The target is an integrase from Burkholderiales, or possibly one domain of it.

Target sequence: MITSIARWLGVGTAPRKRSSHKASLKDLAGIRNHLLQAIEDCLDQQALRLRKKIESARTPQELWMLRNDAFQLISQQHNQSVAAERINALIQIFEGWLEPKQLVRIK

The site is mostly helical. One stretch of the target presents L25, K26, A29, R32, N33 and L36, with K22 and S24 in the preceding loop, and another presents R51, K52, E55 and S56.

Starting nanobody: QWQLVESGGGLVQAGGSLRLSCTASGFVSRIINAGWYRQTAGNEREWVAFIDSDGTTNYADSVKGRFTISRDNAKNTVYLQMNSLKPEDTAVYYCAADAEGETEESWGQGTPVTVSS

Modelled complex:
Amino acid sequence: MITSIARWLGVGTAPRKRSSHKASLKDLAGIRNHLLQAIEDCLDQQALRLRKKIESARTPQELWMLRNDAFQLISQQHNQSVAAERINALIQIFEGWLEPKQLVRIK
Amino acid sequence: QWQLVESGGGLVQAGGSLRLSCTASGFVSRIINAGWYRQTAGNEREWVAFIDSDGTTNYADSVKGRFTISRDNAKNTVYLQMNSLKPEDTAVYYCAADAEGETEESWGQGTPVTVSS
């Protein structure tokens, strides 16, 4: 992978630090870990596929989109009440990365 | 301005071990956070391990208990110790890090690892 930050002086200059709305390596690691913890006791083939998707996601939005797959998986391995509890607990982890109206609870 | 250089890849038999290194070179401030990623042909790059400035670590499920990420701040180097290697670990391994005072993370060019059965 080649990363290029080619800018000539005075036009299109990026900040020296990542902008406040882009997740850093640490931010993504934290979000990823919480989502993976929510399904850690799910051990079937569907769980393996979902873990690979979670490990390949690059943005908080991509990780958030996977919550529905996680809900379905947890519901099948346990029940909908456990799934809702675990998935809704993730909402606070995503606060600040998505708009509040996007952070809807799963009933 | 600065770059990450991976080393330590190669061919190893299943059950064996390798230690990957990732060193920041050039004019660079200290590494703050770092991670290892890997990519197999036809697939997206996937996260493997993460270490923060305090030494707190996280691992992908498929490598927990077998891989260890560590750092040596004096050498501005991050390591990945890979034990009990499996053919499924065959991939190009990349390191990524951010550094104090830099605007974006940097990525290495990758080091290939092949695990034969």

Numbering is sequential along each chain, with no antibody scheme. Nothing here is measured in a lab: all structures and outcomes are computed predictions. Each variant makes substitutions in the template, the best binder so far.

## Variant 1

With N58→L and T103→E, is predicted binding tightened or loosened?

Result: Tightened, by the look of it. In CDR2, N58 only grazes target A29 and N33, whereas leucine packs against both, plausibly because a nonpolar side chain suits the alanine's methyl group. CDR3 position 103 has no lasting contact before or after. Leucine is the likelier contributor, though neither substitution is tested alone. Both enter the template.

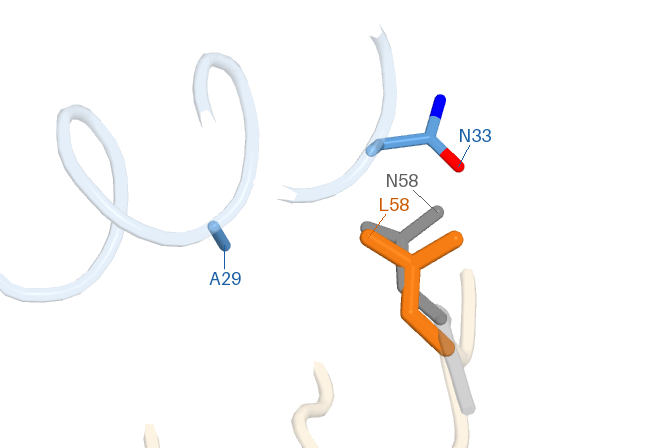
N58→L beside target A29 and N33, with the old side chain gray, the new one orange and target residues blue. Throughout, dashed lines are the polar contacts of just the one model drawn; the discussion ignores those that don't recur across predictions.

## Variant 2

Do D98→N and E105→G make the modelled binder stickier?

Result: No, it is predicted to be far less sticky. In the template's CDR3, D98 brushes target L25, while E105 rests on L25 and forms a salt bridge with target K22. The variant cannot be placed reliably on the target. Glycine may leave L25 less covered and loosen the loop, but the asparagine could also matter.

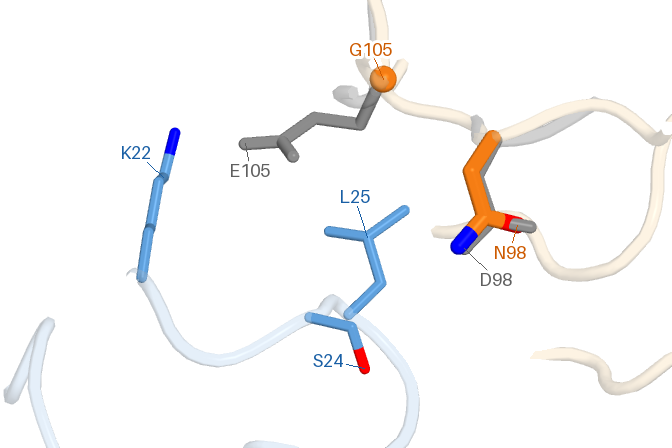
D98→N and E105→G, overlaid on the template's pose near target K22, S24 and L25.

## Variant 3

Hypothetically, would F50→Y and L58→I make binding worse or better?

Result: Worse, as computed. Both CDR2 positions keep their partners: target L25, K26 and A29 for position 50, and target A29 and N33 for position 58. However, binder D52 loses its salt bridge to target K26. The added hydroxyl or the altered branching may shift CDR2 enough to separate those charges.

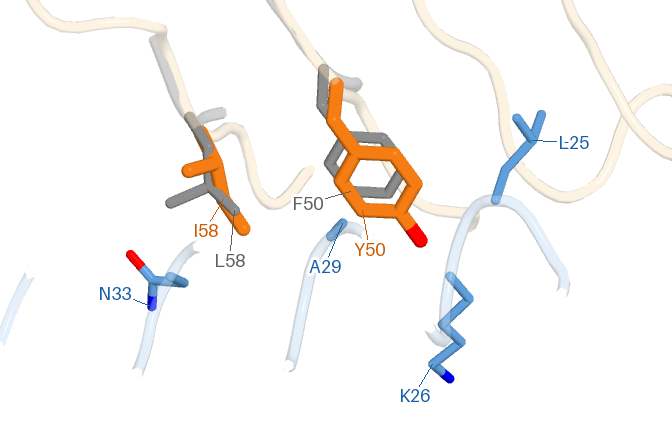
F50→Y and L58→I with target L25, K26, A29 and N33.

## Variant 4

Is pairing D52→V with L58→H harmful or helpful?

Result: Very harmful to predicted binding, apparently, and no dependable complex emerges. Valine cannot replace the salt bridge from D52 to target K26, and histidine is more polar than the leucine lying against target A29 and N33. Either change could undermine CDR2's hold.

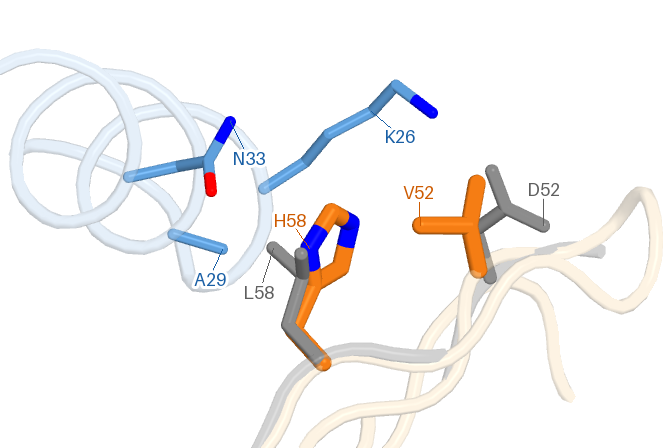
D52→V and L58→H, overlaid on the template's pose near target K26, A29 and N33.

## Variant 5

Are F50→R and E105→D expected to enhance or reduce affinity?

Result: Expected to reduce it greatly, with the binder's placement uncertain. The F50 ring covers target L25, K26 and A29, so arginine would bring a positive charge to a largely nonpolar patch beside a lysine. Aspartate keeps the charge of E105 but offers less carbon surface to target L25.

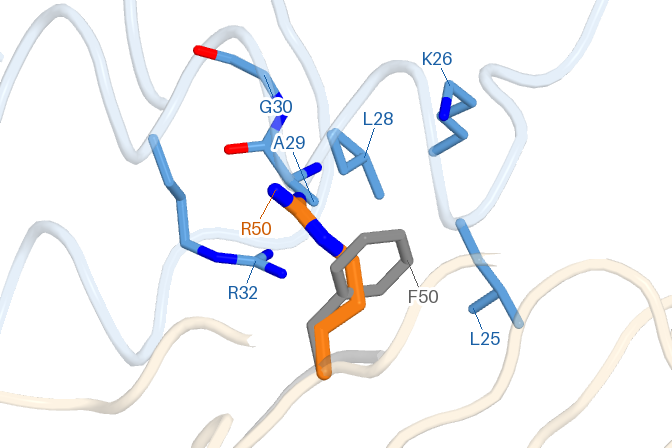
F50→R, overlaid on the template's pose near target L25, K26, A29 and R32.

## Variant 6

Claim: the variant with N33→K and A96→W binds about as well as the template in the prediction. True or false?

Result: False; it is predicted to bind far worse and has no trustworthy orientation. Binder N33, in CDR1, lies against target K26, which may repel a lysine. A96, in CDR3, already touches target L25 with just a methyl side chain, so tryptophan probably lacks room.

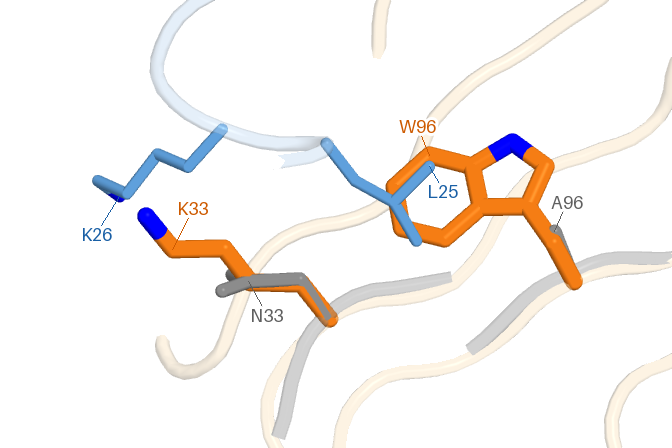
N33→K and A96→W, overlaid on the template's pose near target L25 and K26.

## Variant 7

With N33→Y and E105→G, is modelled binding tightened or loosened?

Result: Much loosened, by the look of the prediction, which settles on no clear complex. Tyrosine may be too bulky where binder N33 meets target K26, and glycine leaves position 105 without a side chain to lay against target L25.

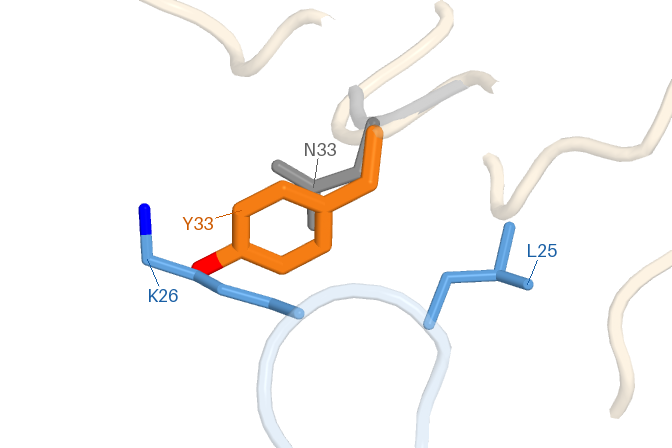
N33→Y, overlaid on the template's pose near target L25 and K26.

## Variant 8

Do N33→Y and F50→L make the binder stickier?

Result: No, far less sticky as modelled, and the new contacts cannot be read reliably. Leucine is hydrophobic but lacks the flat face that F50 spreads over target L25, K26 and A29. Tyrosine may again crowd target K26, so the ring's loss cannot be judged separately.

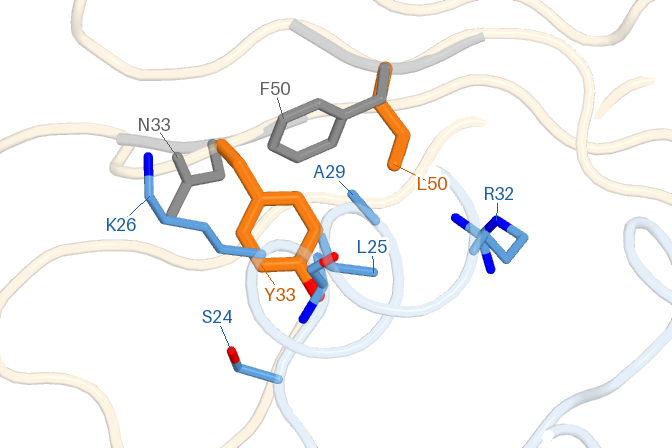
N33→Y and F50→L, overlaid on the template's pose near target L25, K26 and A29.

## Variant 9

Would D54→G and E105→D make predicted binding worse or better?

Result: Far worse, with no convincing docked arrangement. D54, in CDR2, has no steady target partner, though glycine could make its loop more flexible. Shortening E105 may draw its charge nearer to nonpolar target L25. The contacts do not settle the cause.

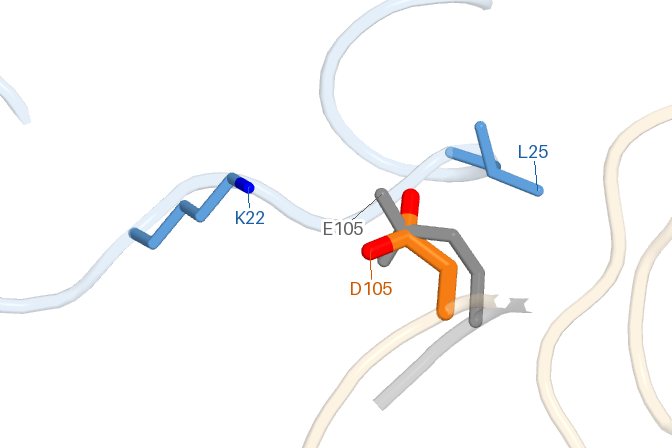
E105→D with target K22 and L25.

## Variant 10

Is pairing N33→S with E105→A harmful or helpful?

Result: Very helpful to predicted binding, apparently. Alanine gives up the salt bridge to target K22 but still packs against target L25. Serine only skims target L25 and K26, where asparagine pressed on K26.

The gains appear at other binder positions. D52 now packs against target K26, and D98 settles onto target L25 and hydrogen-bonds to its backbone. The smaller side chains may let their neighbours sit closer, although neither can take the credit alone. Both substitutions join the template.

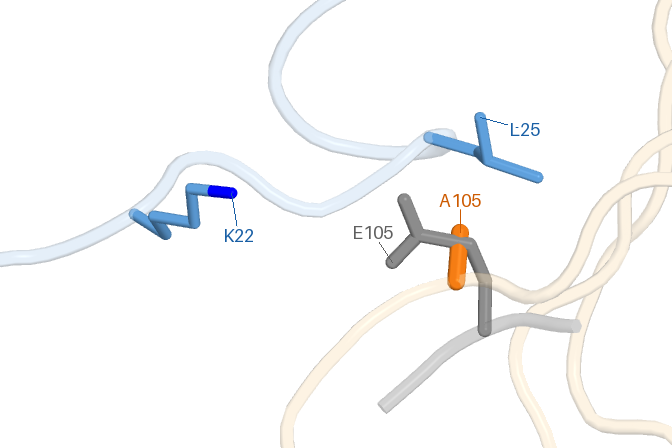
E105→A with target K22 and L25.

## Variant 11

Are S33→L and D98→E expected to enhance or reduce affinity?

Result: Expected to reduce it sharply, leaving the binding geometry unresolved. Leucine puts bulk back beside target L25 and K26. Glutamate keeps the charge of D98, but its extra carbon may misalign the hydrogen bond to the target L25 backbone.

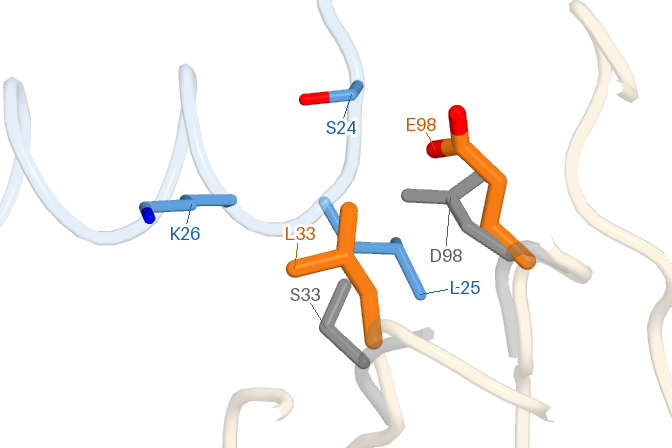
S33→L and D98→E, overlaid on the template's pose near target S24, L25 and K26.

## Variant 12

Claim: A34→I with D98→V leaves computed binding about unchanged. True or false?

Result: False; computed binding is far worse, with no reliable fit. Valine's side chain cannot make the hydrogen bond that D98 forms with the target L25 backbone. In CDR1, A34 scarcely reaches that leucine, and the larger isoleucine could disturb the binder's own packing.

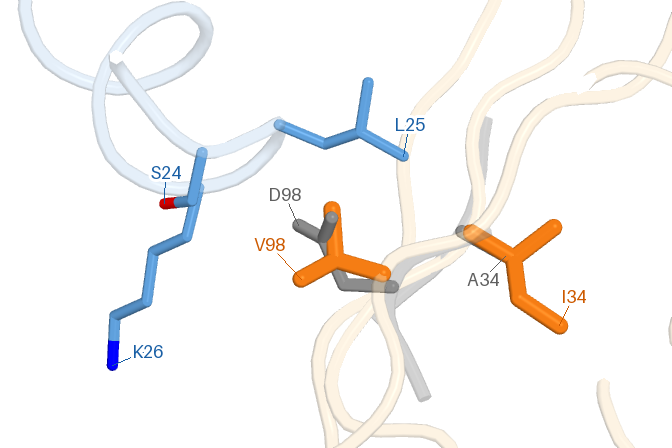
A34→I and D98→V, overlaid on the template's pose near target S24, L25 and K26.

## Variant 13

With G35→R and D52→R, is predicted binding tightened or loosened?

Result: Greatly loosened, it seems, and where the binder sits becomes unclear. Reversing the charge of D52 would turn its attraction to target K26 into repulsion. G35, in CDR1, lightly touches target L25, an unlikely neighbour for a long, charged arginine.

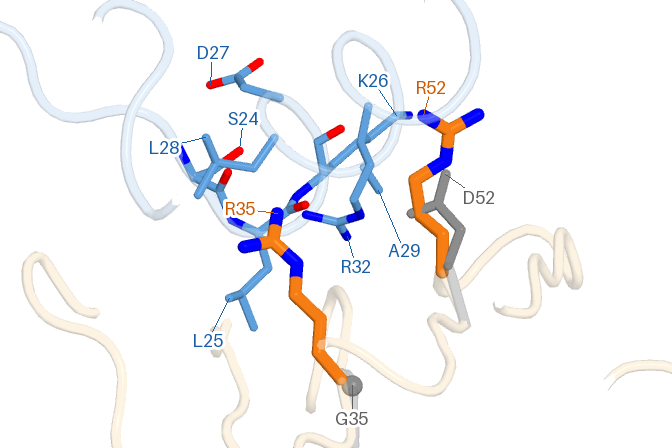
G35→R and D52→R, overlaid on the template's pose near target L25, K26, D27 and A29.

## Variant 14

Do G35→Y and F50→L make the binder stickier?

Result: No, it is expected to be much less sticky, and no credible complex is found. One ring is added near target L25 while another is removed from target L25, K26 and A29. Tyrosine may clash where glycine leaves space, and leucine may cover the patch less fully.

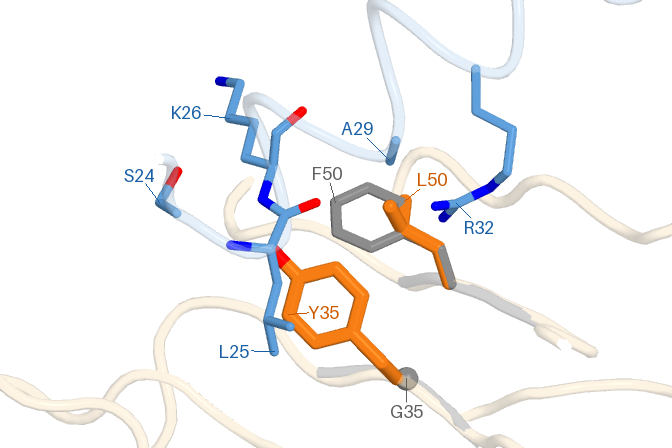
G35→Y and F50→L, overlaid on the template's pose near target L25, K26 and A29.

## Variant 15

Hypothetically, would F50→W and D98→S make binding worse or better?

Result: Far worse in the prediction, with the docking left in doubt. Tryptophan is aromatic but may be too large for the space F50 fills over target L25, K26 and A29. Serine may be too short to reach the target L25 backbone as D98 does.

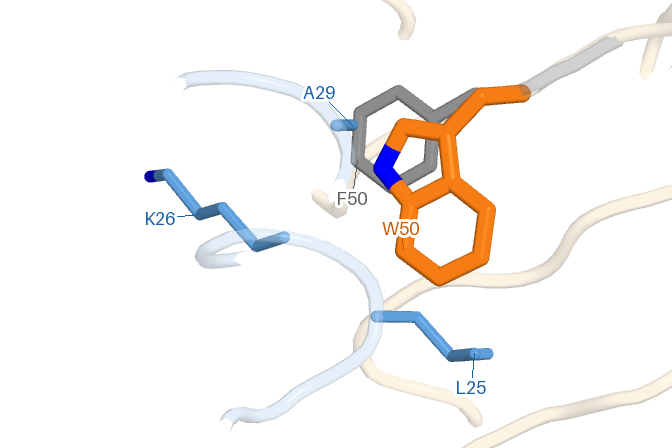
F50→W, overlaid on the template's pose near target L25, K26 and A29.

## Variant 16

Is pairing S33→T with F50→S harmful or helpful?

Result: Very harmful to modelled binding, apparently, with no well-defined interface. Threonine adds only a methyl group near target L25 and K26. Serine at position 50 removes the whole ring from those residues and target A29, making it the likelier, though unproven, cause.

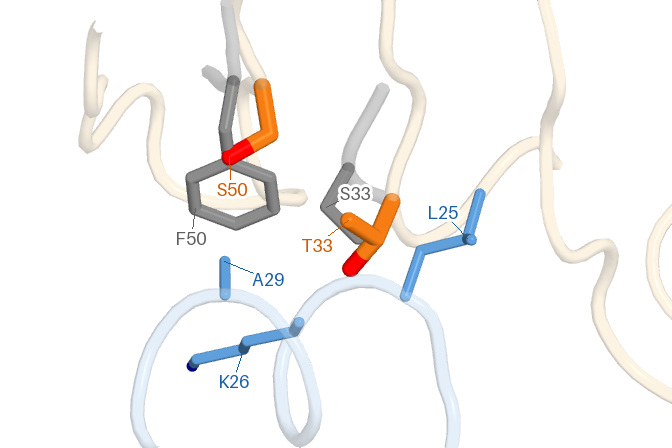
S33→T and F50→S with target L25, K26 and A29.

## Variant 17

Are D52→E and L58→W expected to enhance or reduce affinity?

Result: Expected to reduce it heavily, and the binder cannot be positioned with confidence. Both substitutions keep their chemical class but add size. Glutamate may overshoot the pairing that D52 makes with target K26, and tryptophan may not fit where L58 meets target A29 and N33.

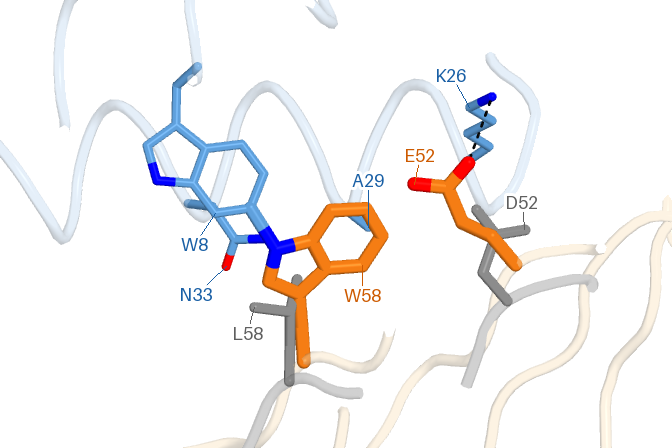
D52→E and L58→W with target W8, K26, A29 and N33.

## Variant 18

Claim: the variant with G35→S and D98→N and the template are predicted to bind about equally. True or false?

Result: False; predicted binding is far worse. Yet serine packs against target L25, which glycine only brushes, and asparagine keeps the backbone hydrogen bond while touching target S24 and L25. Binder F50 also reaches target W8, and binder E103 packs against and hydrogen-bonds to target H21. These contacts do not explain the drop. The lost charge at 98 or added bulk at 35 may matter, and the template is kept.

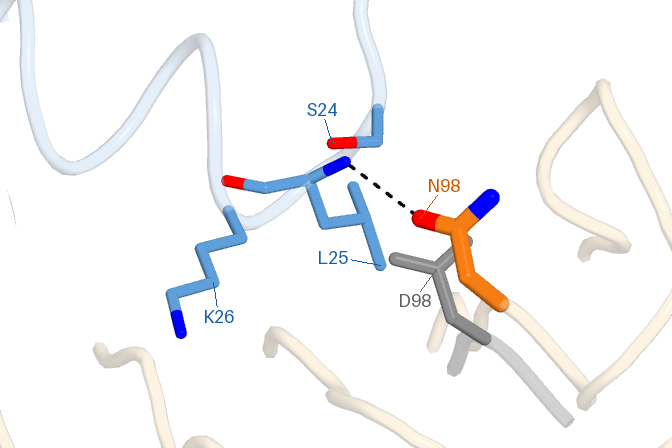
D98→N with target S24, L25 and K26.

## What the target wants

The best design is variant 10, carrying N33→S, N58→L, T103→E and E105→A. It is predicted to bind far better than the starting nanobody.

Final sequence: QWQLVESGGGLVQAGGSLRLSCTASGFVSRIISAGWYRQTAGNEREWVAFIDSDGTTLYADSVKGRFTISRDNAKNTVYLQMNSLKPEDTAVYYCAADAEGEEEASWGQGTPVTVSS

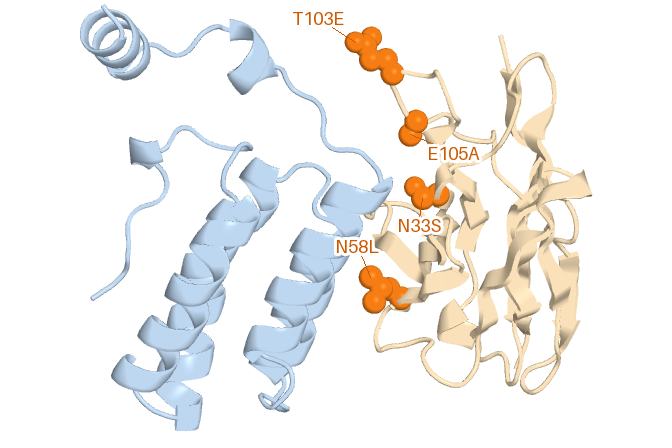
The final complex, with the target pale blue, the binder pale orange and side chains that differ from the start as orange spheres.

The predictions favor a close fit around target L25 and K26. The binder covers L25 with the F50 ring and the small A96 and A105, while D98 hydrogen-bonds to its backbone. A short acid, D52, pairs with target K26, and nonpolar L58 lies on target A29 and N33. Binder E104 forms a salt bridge with target K22.

The framework holds the rest of the site, though no variant tests it. Binder W47 lies on target R32 and E55, and the acids E46 and D61 pair with target K52 and R51, respectively.

The predictions disfavor bulk at binder positions 33, 34, 35 and 96, positive charge near target K26, glycine or aspartate at 105, and the replacements tried for F50, D52, L58 and D98, even conservative ones. Because all substitutions come in pairs, each single-position preference remains an inference.